# Designing a nanobody against a fungal CENP-V/GFA domain

The target is a CENP-V/GFA domain-containing protein from the fungal order Mycosphaerellales, and our sequence may represent a single domain of it. The binding site combines a surface of strands with neighboring helices and loops. The binder is a nanobody of 118 residues.

Target sequence: MPMTATCHCGSISITAPHLPAYINDCQCGVCHRYGGAWGYYTVDEVSIDRREGASTKKYIWGDRECEFHFCEQCGGVVFWWPTEKGLAKSREMGVNTRMVDPGLLLRVERRWTFVD

Starting nanobody: QVQLVETGGGLVQPGGSLKLSCAASGSISSLNLMGWYRQAPGKQRELVATMYSDGATYSEDSVKGRFTISRDNAKNTVYLQMNSLKPEDTAVYYCNAMKLEDFPEQYWGQGTQVTVSS

Modelled complex:
Amino acid sequence: MPMTATCHCGSISITAPHLPAYINDCQCGVCHRYGGAWGYYTVDEVSIDRREGASTKKYIWGDRECEFHFCEQCGGVVFWWPTEKGLAKSREMGVNTRMVDPGLLLRVERRWTFVD
Amino acid sequence: QVQLVETGGGLVQPGGSLKLSCAASGSISSLNLMGWYRQAPGKQRELVATMYSDGATYSEDSVKGRFTISRDNAKNTVYLQMNSLKPEDTAVYYCNAMKLEDFPEQYWGQGTQVTVSS
């Protein structure tokens, strides 16, 4: 059953082939400020779509292996994607499940990851 | 838009060799990496090898030493030289390219069949 995450204005969406095995409510400095609640997939599993003329901005921090994408129009953080440096280590990416219809996620396990 | 066309697949005996080609066309000036995936029947698609923008390469352990990825920049083509082929290498091989500029985009070829059988 596919899962689609969409920013509030609808300009940016990402579709995964299934619900995530779990949702990581990451508590690191960047993610807790973004409200990131990640479902993990590999880059080859997902499809990113945008309306004509729409885009994201990206924020890269720390070891510069991940880039966080937020909609230029509404500011929603929709996904993170590996940088080229990150792709040398892993094909993993994250879909922000805050951008998914919450009714679809009621039975998905939620985990909390605390770092620092 | 980027278009990827794979060639070079076919039927080969165990221990044989094949060389796959992937020609890229279109808006190719900002491709960050190109590579090869494969999918056997009933299995998930898996990464085989990648060529990064700086010329560095990666190959999965299952093919390391047998498969080599290379690039001809003048032709915008990447190759996968496959030696010492085994029946386990039977799959559809897909070329993949990725742009990582402002917005991540992936492009896939239609695939080329490689069959390793007597």
């Amino acid at each position: 059953m596919p899962m689609t995450a969409t920013c509030h204005c609808g300009s940016i969406s990402i579709t995964a082939p299934h619900l995530p095995a779990y949702i990581n409510d990451c508590q690191c400095g960047v993610c807790h400020r973004y409200g990131g609640a990640w479902g993990y997939y590999t880059v080859d599993e997902v499809s990113i779509d945008r309306r004509e003329g729409a885009s994201t901005k990206k924020y890269i921090w720390g070891d510069r292996e991940c880039e966080f994408h937020f909609c230029e129009q509404c500011g929603g953080v929709v996904f993170w994607w590996p940088t080229e440096k990150g792709l040398a280590k892993s094909r993993e990416m994250g879909v922000n499940t805050r951008m998914v219809d919450p009714g679809l996620l009621l039975r998905v396990e939620r985990r909390w990851t605390f770092v620092d | 838009q980027v278009q990827l066309v794979e060639t070079g697949g076919g039927l080969v005996q165990p221990g044989g060799s094949l060389k796959l080609s992937c020609a890229a066309s279109g808006s190719i000036s900002s491709l960050n990496l190109m590579g090869w995936y494969r999918q056997a029947p009933g299995k998930q698609r898996e990464l085989v090898a990648t060529m990064y923008s700086d010329g560095a390469t990666y190959s999965e352990d299952s093919v390391k030493g047998r498969f080599t990825i290379s690039r001809d920049n003048a032709k915008n083509t990447v190759y996968l030289q496959m030696n010492s082929l085994k029946p386990e290498d039977t799959a559809v091989y897909y070329c993949n390219a990725m742009k990582l500029e402002d917005f991540p985009e992936q492009y896939w070829g239609q695939g080329t069949q490689v069959t390793v059988s007597s």

Every structure and binding verdict here is computed, and none comes from an experiment. Residues are numbered sequentially along each chain, without an antibody numbering scheme. Each mutant is compared with the parent sequence, meaning the best design up to that point.

## S53T and D102K

Problem: Describe the change in predicted affinity when the nanobody receives S53T and D102K.

Solution: Predicted affinity falls. In CDR2, S53 hydrogen-bonds to target E84 through both backbone and side chain, and threonine loses the backbone bond. In CDR3, D102 only grazes the target, whereas lysine forms a salt bridge with target E72. The new bridge evidently does not compensate, though either substitution could be responsible for the decline.

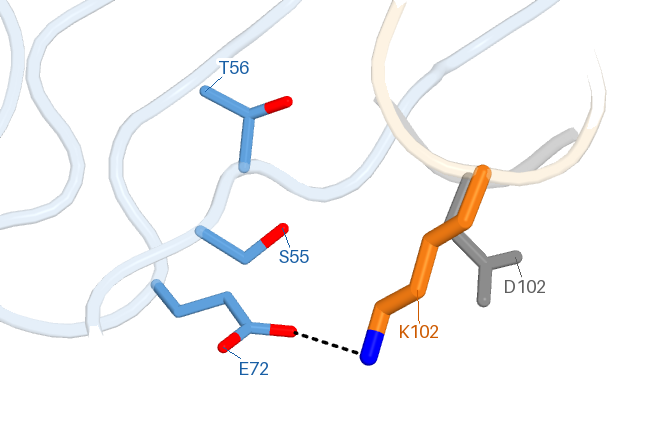
D102K near target S55, T56 and E72, with the old side chain gray, the new one orange and target residues blue. Here and below, any dashes link polar atoms that lie close in one sampled model; only those that persist from model to model count as bonds in the text.

## L33R

Problem: Is L33R a predicted improvement over the parent sequence?

Solution: No, it is a large step backward. L33 in CDR1 rests against target L87, a nonpolar pairing. With arginine, the nanobody cannot be placed reliably on the target. A long, charged side chain probably fits poorly beside that leucine.

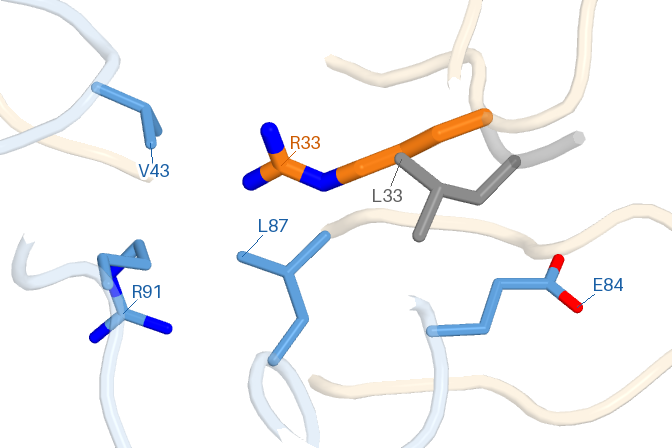
L33R with target V43, E84, L87 and R91.

## K99N and Q106L

Problem: Would you keep or drop the mutant with K99N and Q106L?

Solution: Either way, predicted binding hardly shifts, so the parent sequence stays. Neither residue at CDR3 position 99 makes a lasting target contact. Leucine at 106 preserves glutamine's contact with target W81 but loses its hydrogen bond to the backbone of target V43, which appears dispensable in this pairing.

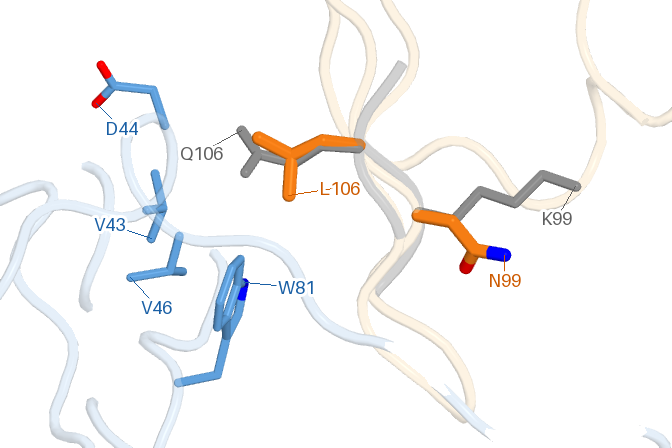
Q106L and K99N with target V43, D44, V46 and W81.

## Y52F

Problem: Here is a basic question: what does Y52F do to predicted affinity?

Solution: It raises it, and Y52F is carried forward. This CDR2 ring lies against target E84, L87 and A88 before and after, while tyrosine's hydrogen bond to the L87 backbone disappears. How can losing a bond help? One possibility is that the bond does not repay the cost of stripping water from the hydroxyl, leaving a plain ring better suited to this patch.

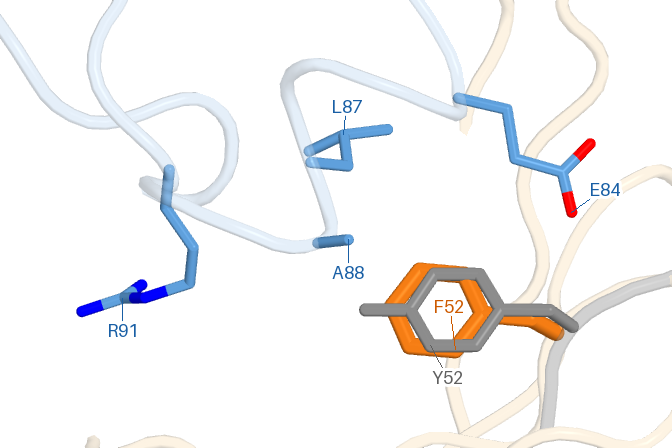
Y52F beside target E84, L87, A88 and R91.

## Y58K and F103I

Problem: Choose one label for the predicted effect of Y58K with F103I: beneficial, detrimental or neutral.

Solution: Beneficial, and both join the parent sequence. In CDR2, Y58 has no stable contact, whereas lysine hydrogen-bonds to the backbone of target A88. In CDR3, isoleucine retains phenylalanine's contacts with target I48, R50 and T56 and adds S55.

Other nanobody residues adjust. L33 reaches target E84, and D102 gains a salt bridge to target R50 and a hydrogen bond to S55, while E101 loses its backbone bond to the target's own K58. We cannot divide the credit between the substitutions.

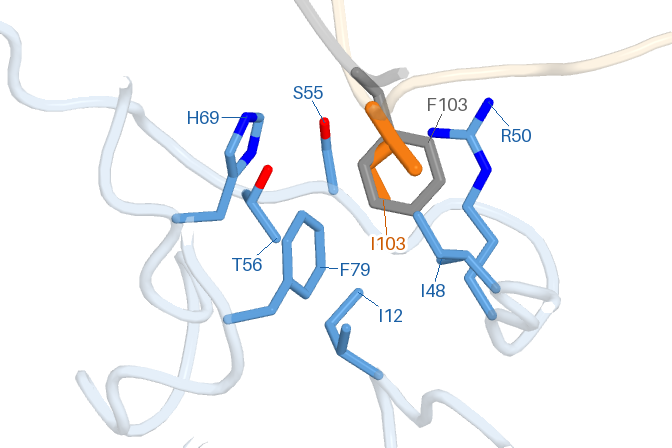
F103I among target residues including I48, R50, S55 and T56.

## K99S and D102G

Problem: How does predicted affinity respond to K99S with D102G?

Solution: It rises, and both are carried forward. Position 99 still has no lasting contact. Glycine at 102 surrenders the bonds to target R50 and S55 and only brushes target K58, E67 and H69. The contacts do not explain the gain. Glycine may let CDR3 bend more comfortably, but K99S could also contribute.

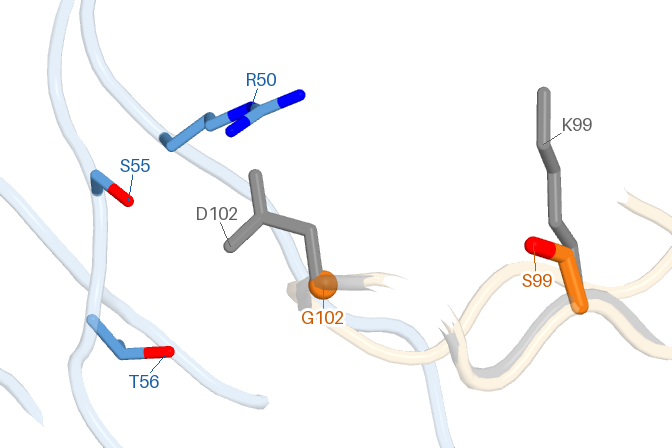
D102G and K99S with target R50, S55 and T56.

## L33V

Problem: Does L33V improve on the parent sequence in predicted binding?

Solution: No, it is on par and is not adopted. Valine touches target E84 where leucine touches L87, and nanobody I103 trades target S55 for I12. Recalling arginine, we can infer that position 33 accepts a smaller nonpolar residue much more readily than a long, charged one.

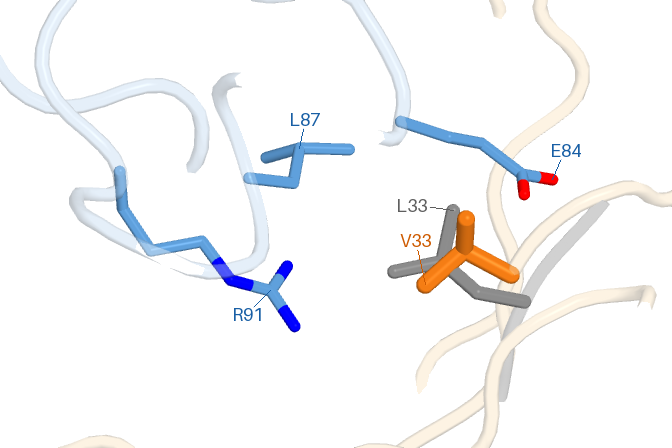
L33V near target E84, L87 and R91.

## M98S and E101P

Problem: Should we keep or drop the mutant with M98S and E101P?

Solution: Drop it; predicted binding suffers greatly. In the parent's CDR3, M98 nestles against target V43, W81 and L87, while E101 just skims target K58. The mutant yields no trustworthy bound arrangement. Serine may leave a hydrophobic gap, proline may distort the loop, or both.

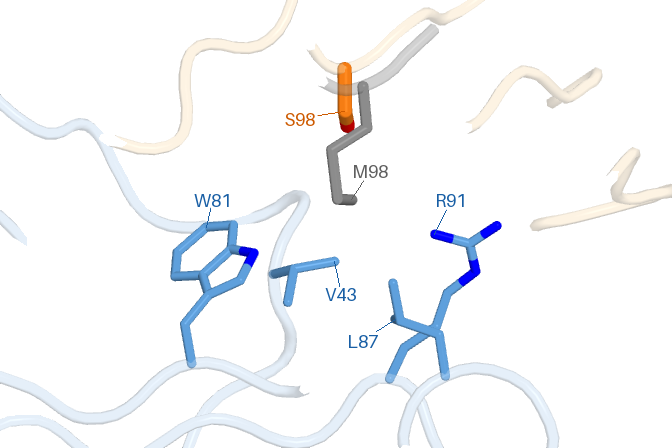
M98S with target V43, W81, L87 and R91.

## L100Y and G102S

Problem: What do L100Y and G102S together do to predicted affinity?

Solution: They reduce it. Tyrosine preserves CDR3 residue L100's backbone bond to target K58 and its contact with E84, adding a hydrogen bond to E84 and contact with L87. Serine at 102 bonds to target S55, and nanobody E101 regains its backbone bond to target K58.

However, nanobody M98 loses target L87, and I103 exchanges S55 for I12. The added hydrogen bonds may come at the expense of the existing fit.

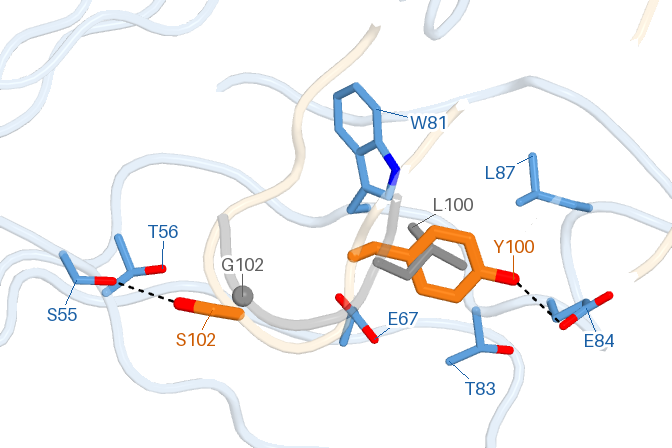
L100Y and G102S with target residues including S55, E84 and L87.

## I103P

Problem: Is the predicted effect of I103P beneficial, detrimental or neutral?

Solution: Detrimental. Proline stays against target R50 and S55 but loses isoleucine's contacts with I48 and T56. Its ring restricts the backbone and removes the amide hydrogen, so it probably struggles to adapt to these strands.

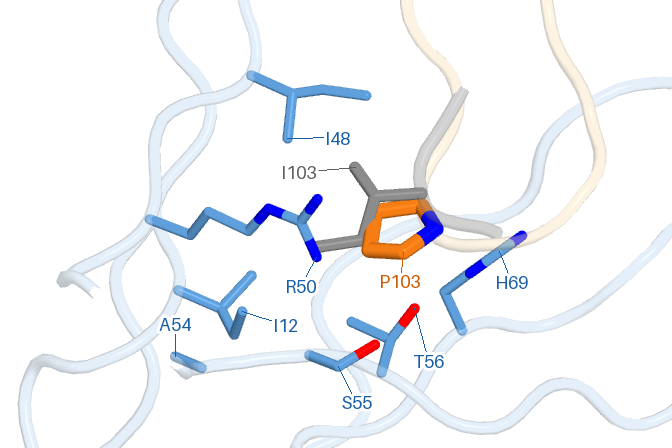
I103P with target residues including I48, R50, S55 and T56.

## L100Y and G102V

Problem: Describe what happens to predicted affinity with L100Y and G102V.

Solution: It falls sharply. Position 100 loses its backbone bond to target K58 and its contact with E84. The tyrosine instead lies against target E67, W81 and L87 and bonds to the P82 backbone. Valine, replacing a glycine that scarcely meets the target, presses against R50 and S55. Nanobody F52 loses target E84, and I103 loses S55. The added bulk appears to push CDR3 into a less favorable arrangement.

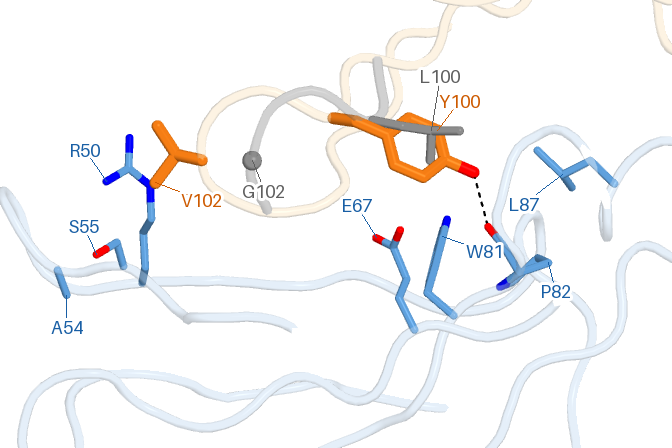
L100Y and G102V with target residues including R50, S55, W81, P82 and L87.

## L100Y

Problem: Is L100Y by itself a predicted improvement over the parent sequence?

Solution: No, it is a step backward. The backbone bond to target K58 survives, but the side chain moves from target E84 to L87. Nanobody M98 loses L87, and I103 again swaps target S55 for I12. Tyrosine is thus unfavorable alone, perhaps because its bulk disturbs its neighbors. Since adding G102V gives a steeper fall, valine probably carries a further cost.

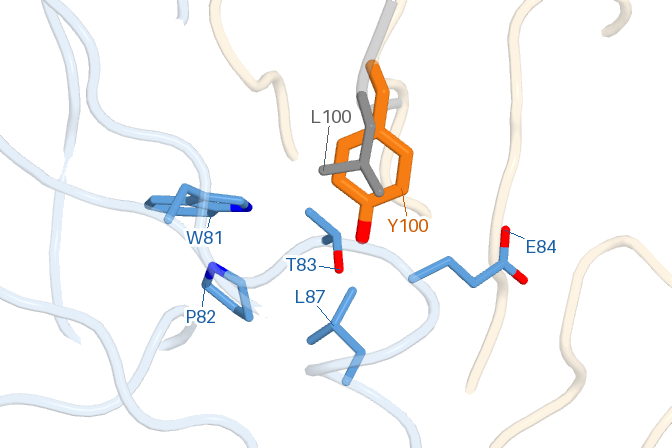
L100Y beside target W81, P82, T83, E84 and L87.

## D54N

Problem: Would you keep D54N or drop it?

Solution: Either way, predicted binding stays about level, and the parent sequence is retained. Both aspartate and asparagine at this CDR2 position make only glancing contact with target E84. Removing a negative charge near glutamate sounds useful, but the residue seems too peripheral to matter.

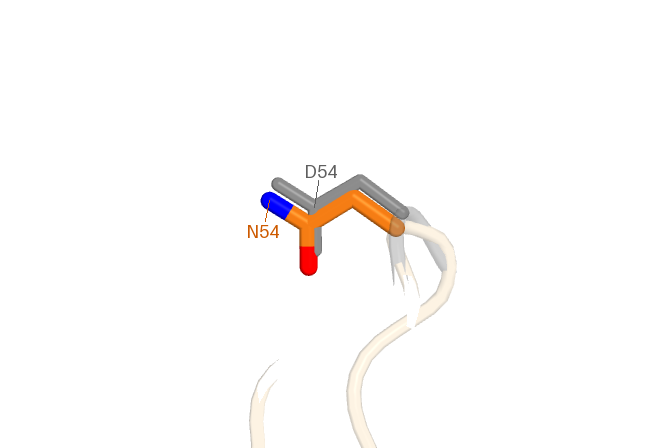
D54N, with no target residue close enough to be drawn.

## N32D and K58V

Problem: What do the nanobody substitutions N32D and K58V do to predicted affinity?

Solution: They reduce it. N32 in CDR1 lightly touches target E84, and aspartate puts a like charge beside it. Valine at 58 contacts target A88 but cannot reproduce lysine's hydrogen bond to its backbone. Nanobody T50 also loses its bond to target R91, and L100 takes up contact with target L87 as M98 loses it. Repulsion and lost bonds are both plausible causes.

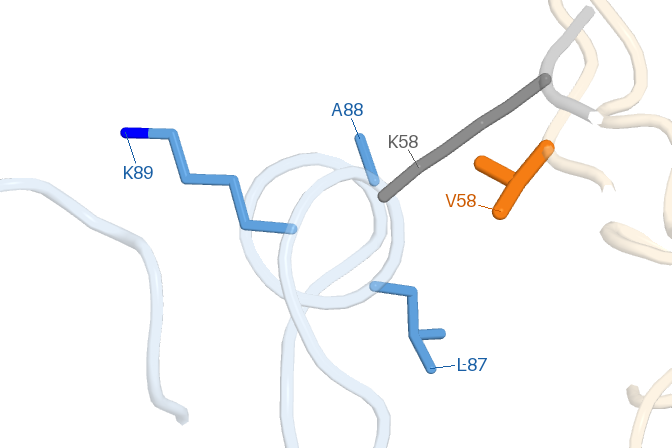
Nanobody K58V near target L87, A88 and K89.

## S53A and L100Y

Problem: Which label fits the prediction for S53A with L100Y: beneficial, detrimental or neutral?

Solution: Strongly detrimental. Alanine loses serine's backbone and side-chain bonds to target E84. Y100 keeps the backbone bond to target K58, hydrogen-bonds to E84 and lies against E84 and L87, while nanobody I103 shifts from target S55 to I12. The decline exceeds that of L100Y alone, suggesting that S53 is a valuable anchor.

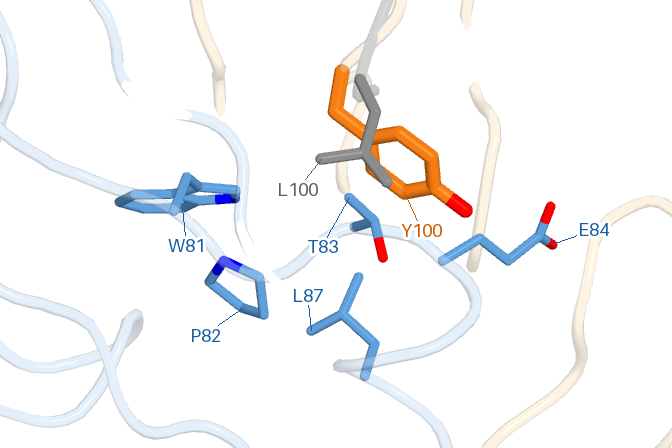
L100Y with target W81, P82, T83, E84 and L87.

## I103T

Problem: Describe the change in predicted affinity resulting from I103T.

Solution: Predicted affinity holds steady, and the parent sequence stays. Threonine keeps contact with target R50, gives up I48 and S55, and hydrogen-bonds to both the backbone and side chain of T56. Those bonds plausibly offset the lost packing, a compensation that proline does not provide.

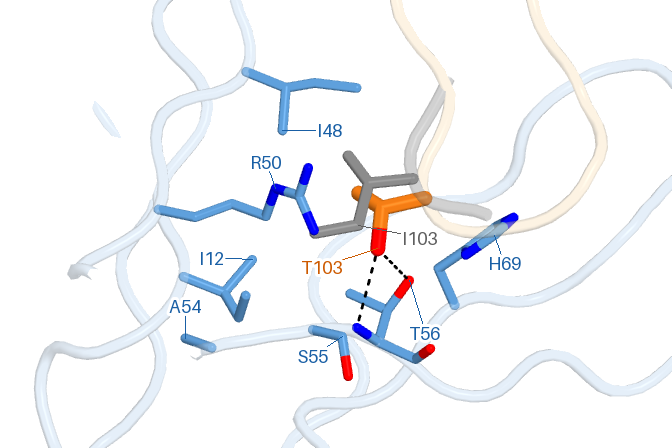
I103T with target residues including I48, R50, S55 and T56.

## F52V

Problem: Is F52V predicted to bind better than the parent sequence?

Solution: No, it is a step backward. Valine still touches target E84, L87 and A88, but the surroundings shift. Nanobody T50 loses its bond to target R91, and nanobody K58 loses its bond to the A88 backbone. Nanobody D54 approaches the like charge of target E84. New contacts from nanobody N32 to target E84 and from L100 to T83 do not make up the difference. The ring may help position the whole of CDR2.

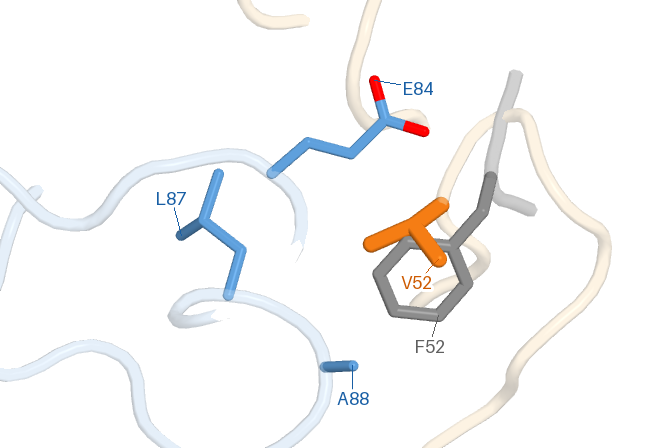
F52V against target E84, L87 and A88.

## I103V and P104T

Problem: Do we keep or drop the mutant with I103V and P104T?

Solution: Drop it; predicted binding suffers badly. P104 in CDR3 sits among target I48, H69, F79 and W81. Threonine retains only W81 from that group, and valine at 103 keeps only R50. T104 bonds to target R50 and K58, and the backbone of G102 bonds to target K58, but nanobody M98 loses W81. Polar bonds seem a poor replacement for this largely hydrophobic fit, though neither substitution is tested alone.

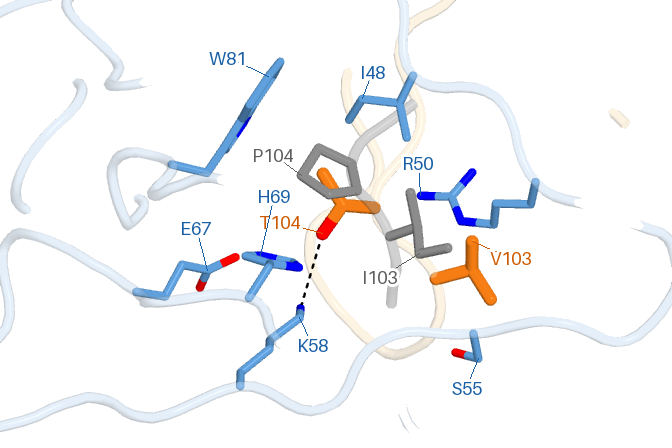
P104T and I103V with target residues including I48, R50, K58, H69 and W81.

## F52G

Problem: Put simply, what does F52G do to predicted affinity?

Solution: It reduces it greatly. Glycine loses target L87 and A88 and hardly reaches E84. Nanobody Y37, in the framework, loses target D44, while L47 and T50 both lose R91. New contacts from L100 to target T83 and from Q106 to R91 bring no rescue. The trend from phenylalanine through valine to glycine suggests that nonpolar bulk here supports the wider interface.

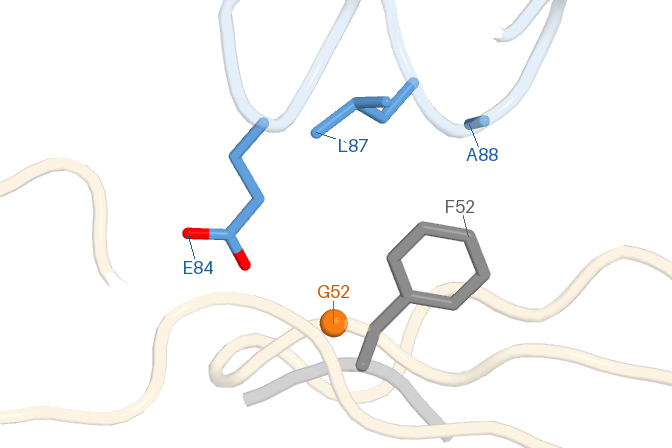
F52G near target E84, L87 and A88.

## The resulting design

The best design carries Y52F, Y58K, K99S, D102G and F103I. Its predicted binding is far better than that of the starting nanobody, and its interface is modelled with confidence.

Final nanobody: QVQLVETGGGLVQPGGSLKLSCAASGSISSLNLMGWYRQAPGKQRELVATMFSDGATKSEDSVKGRFTISRDNAKNTVYLQMNSLKPEDTAVYYCNAMSLEGIPEQYWGQGTQVTVSS

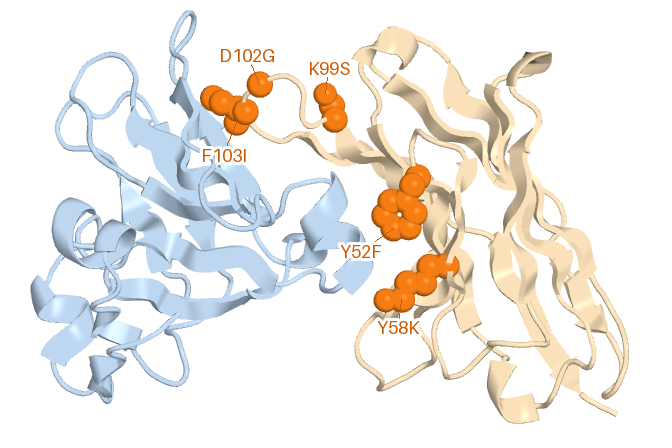
The whole final complex, with the target pale blue, the binder pale orange and side chains that differ from the start as orange spheres.

## What this target wants from a binder

Around target E84, L87 and A88, the predictions favor a hydroxyl-free aromatic ring at nanobody position 52, serine at 53 to bond with E84, and leucine or valine at 33. The favored design also has lysine at 58 reaching the A88 backbone. Nanobody Y37, R45, L47, T50 and W108 engage target D44 and R91, although these positions are untested.

In CDR3, the predictions favor keeping M98 against target V43, W81 and L87, and P104 among I48, H69, F79 and W81, with the caution that each is changed only in a pair. Leucine is preferred to tyrosine at 100, glycine features at 102 in the best design, and 103 accepts either isoleucine's packing or threonine's hydrogen bonds. Nanobody E105 supplies a salt bridge to target R50.

The predictions disfavor arginine at 33, a smaller residue at 52, proline at 103 and extra bulk at 100 and 102. They also caution against placing an acid close to target E84. Above all, they favor preserving the close fit against the target's nonpolar patches, which extra hydrogen bonds often fail to replace.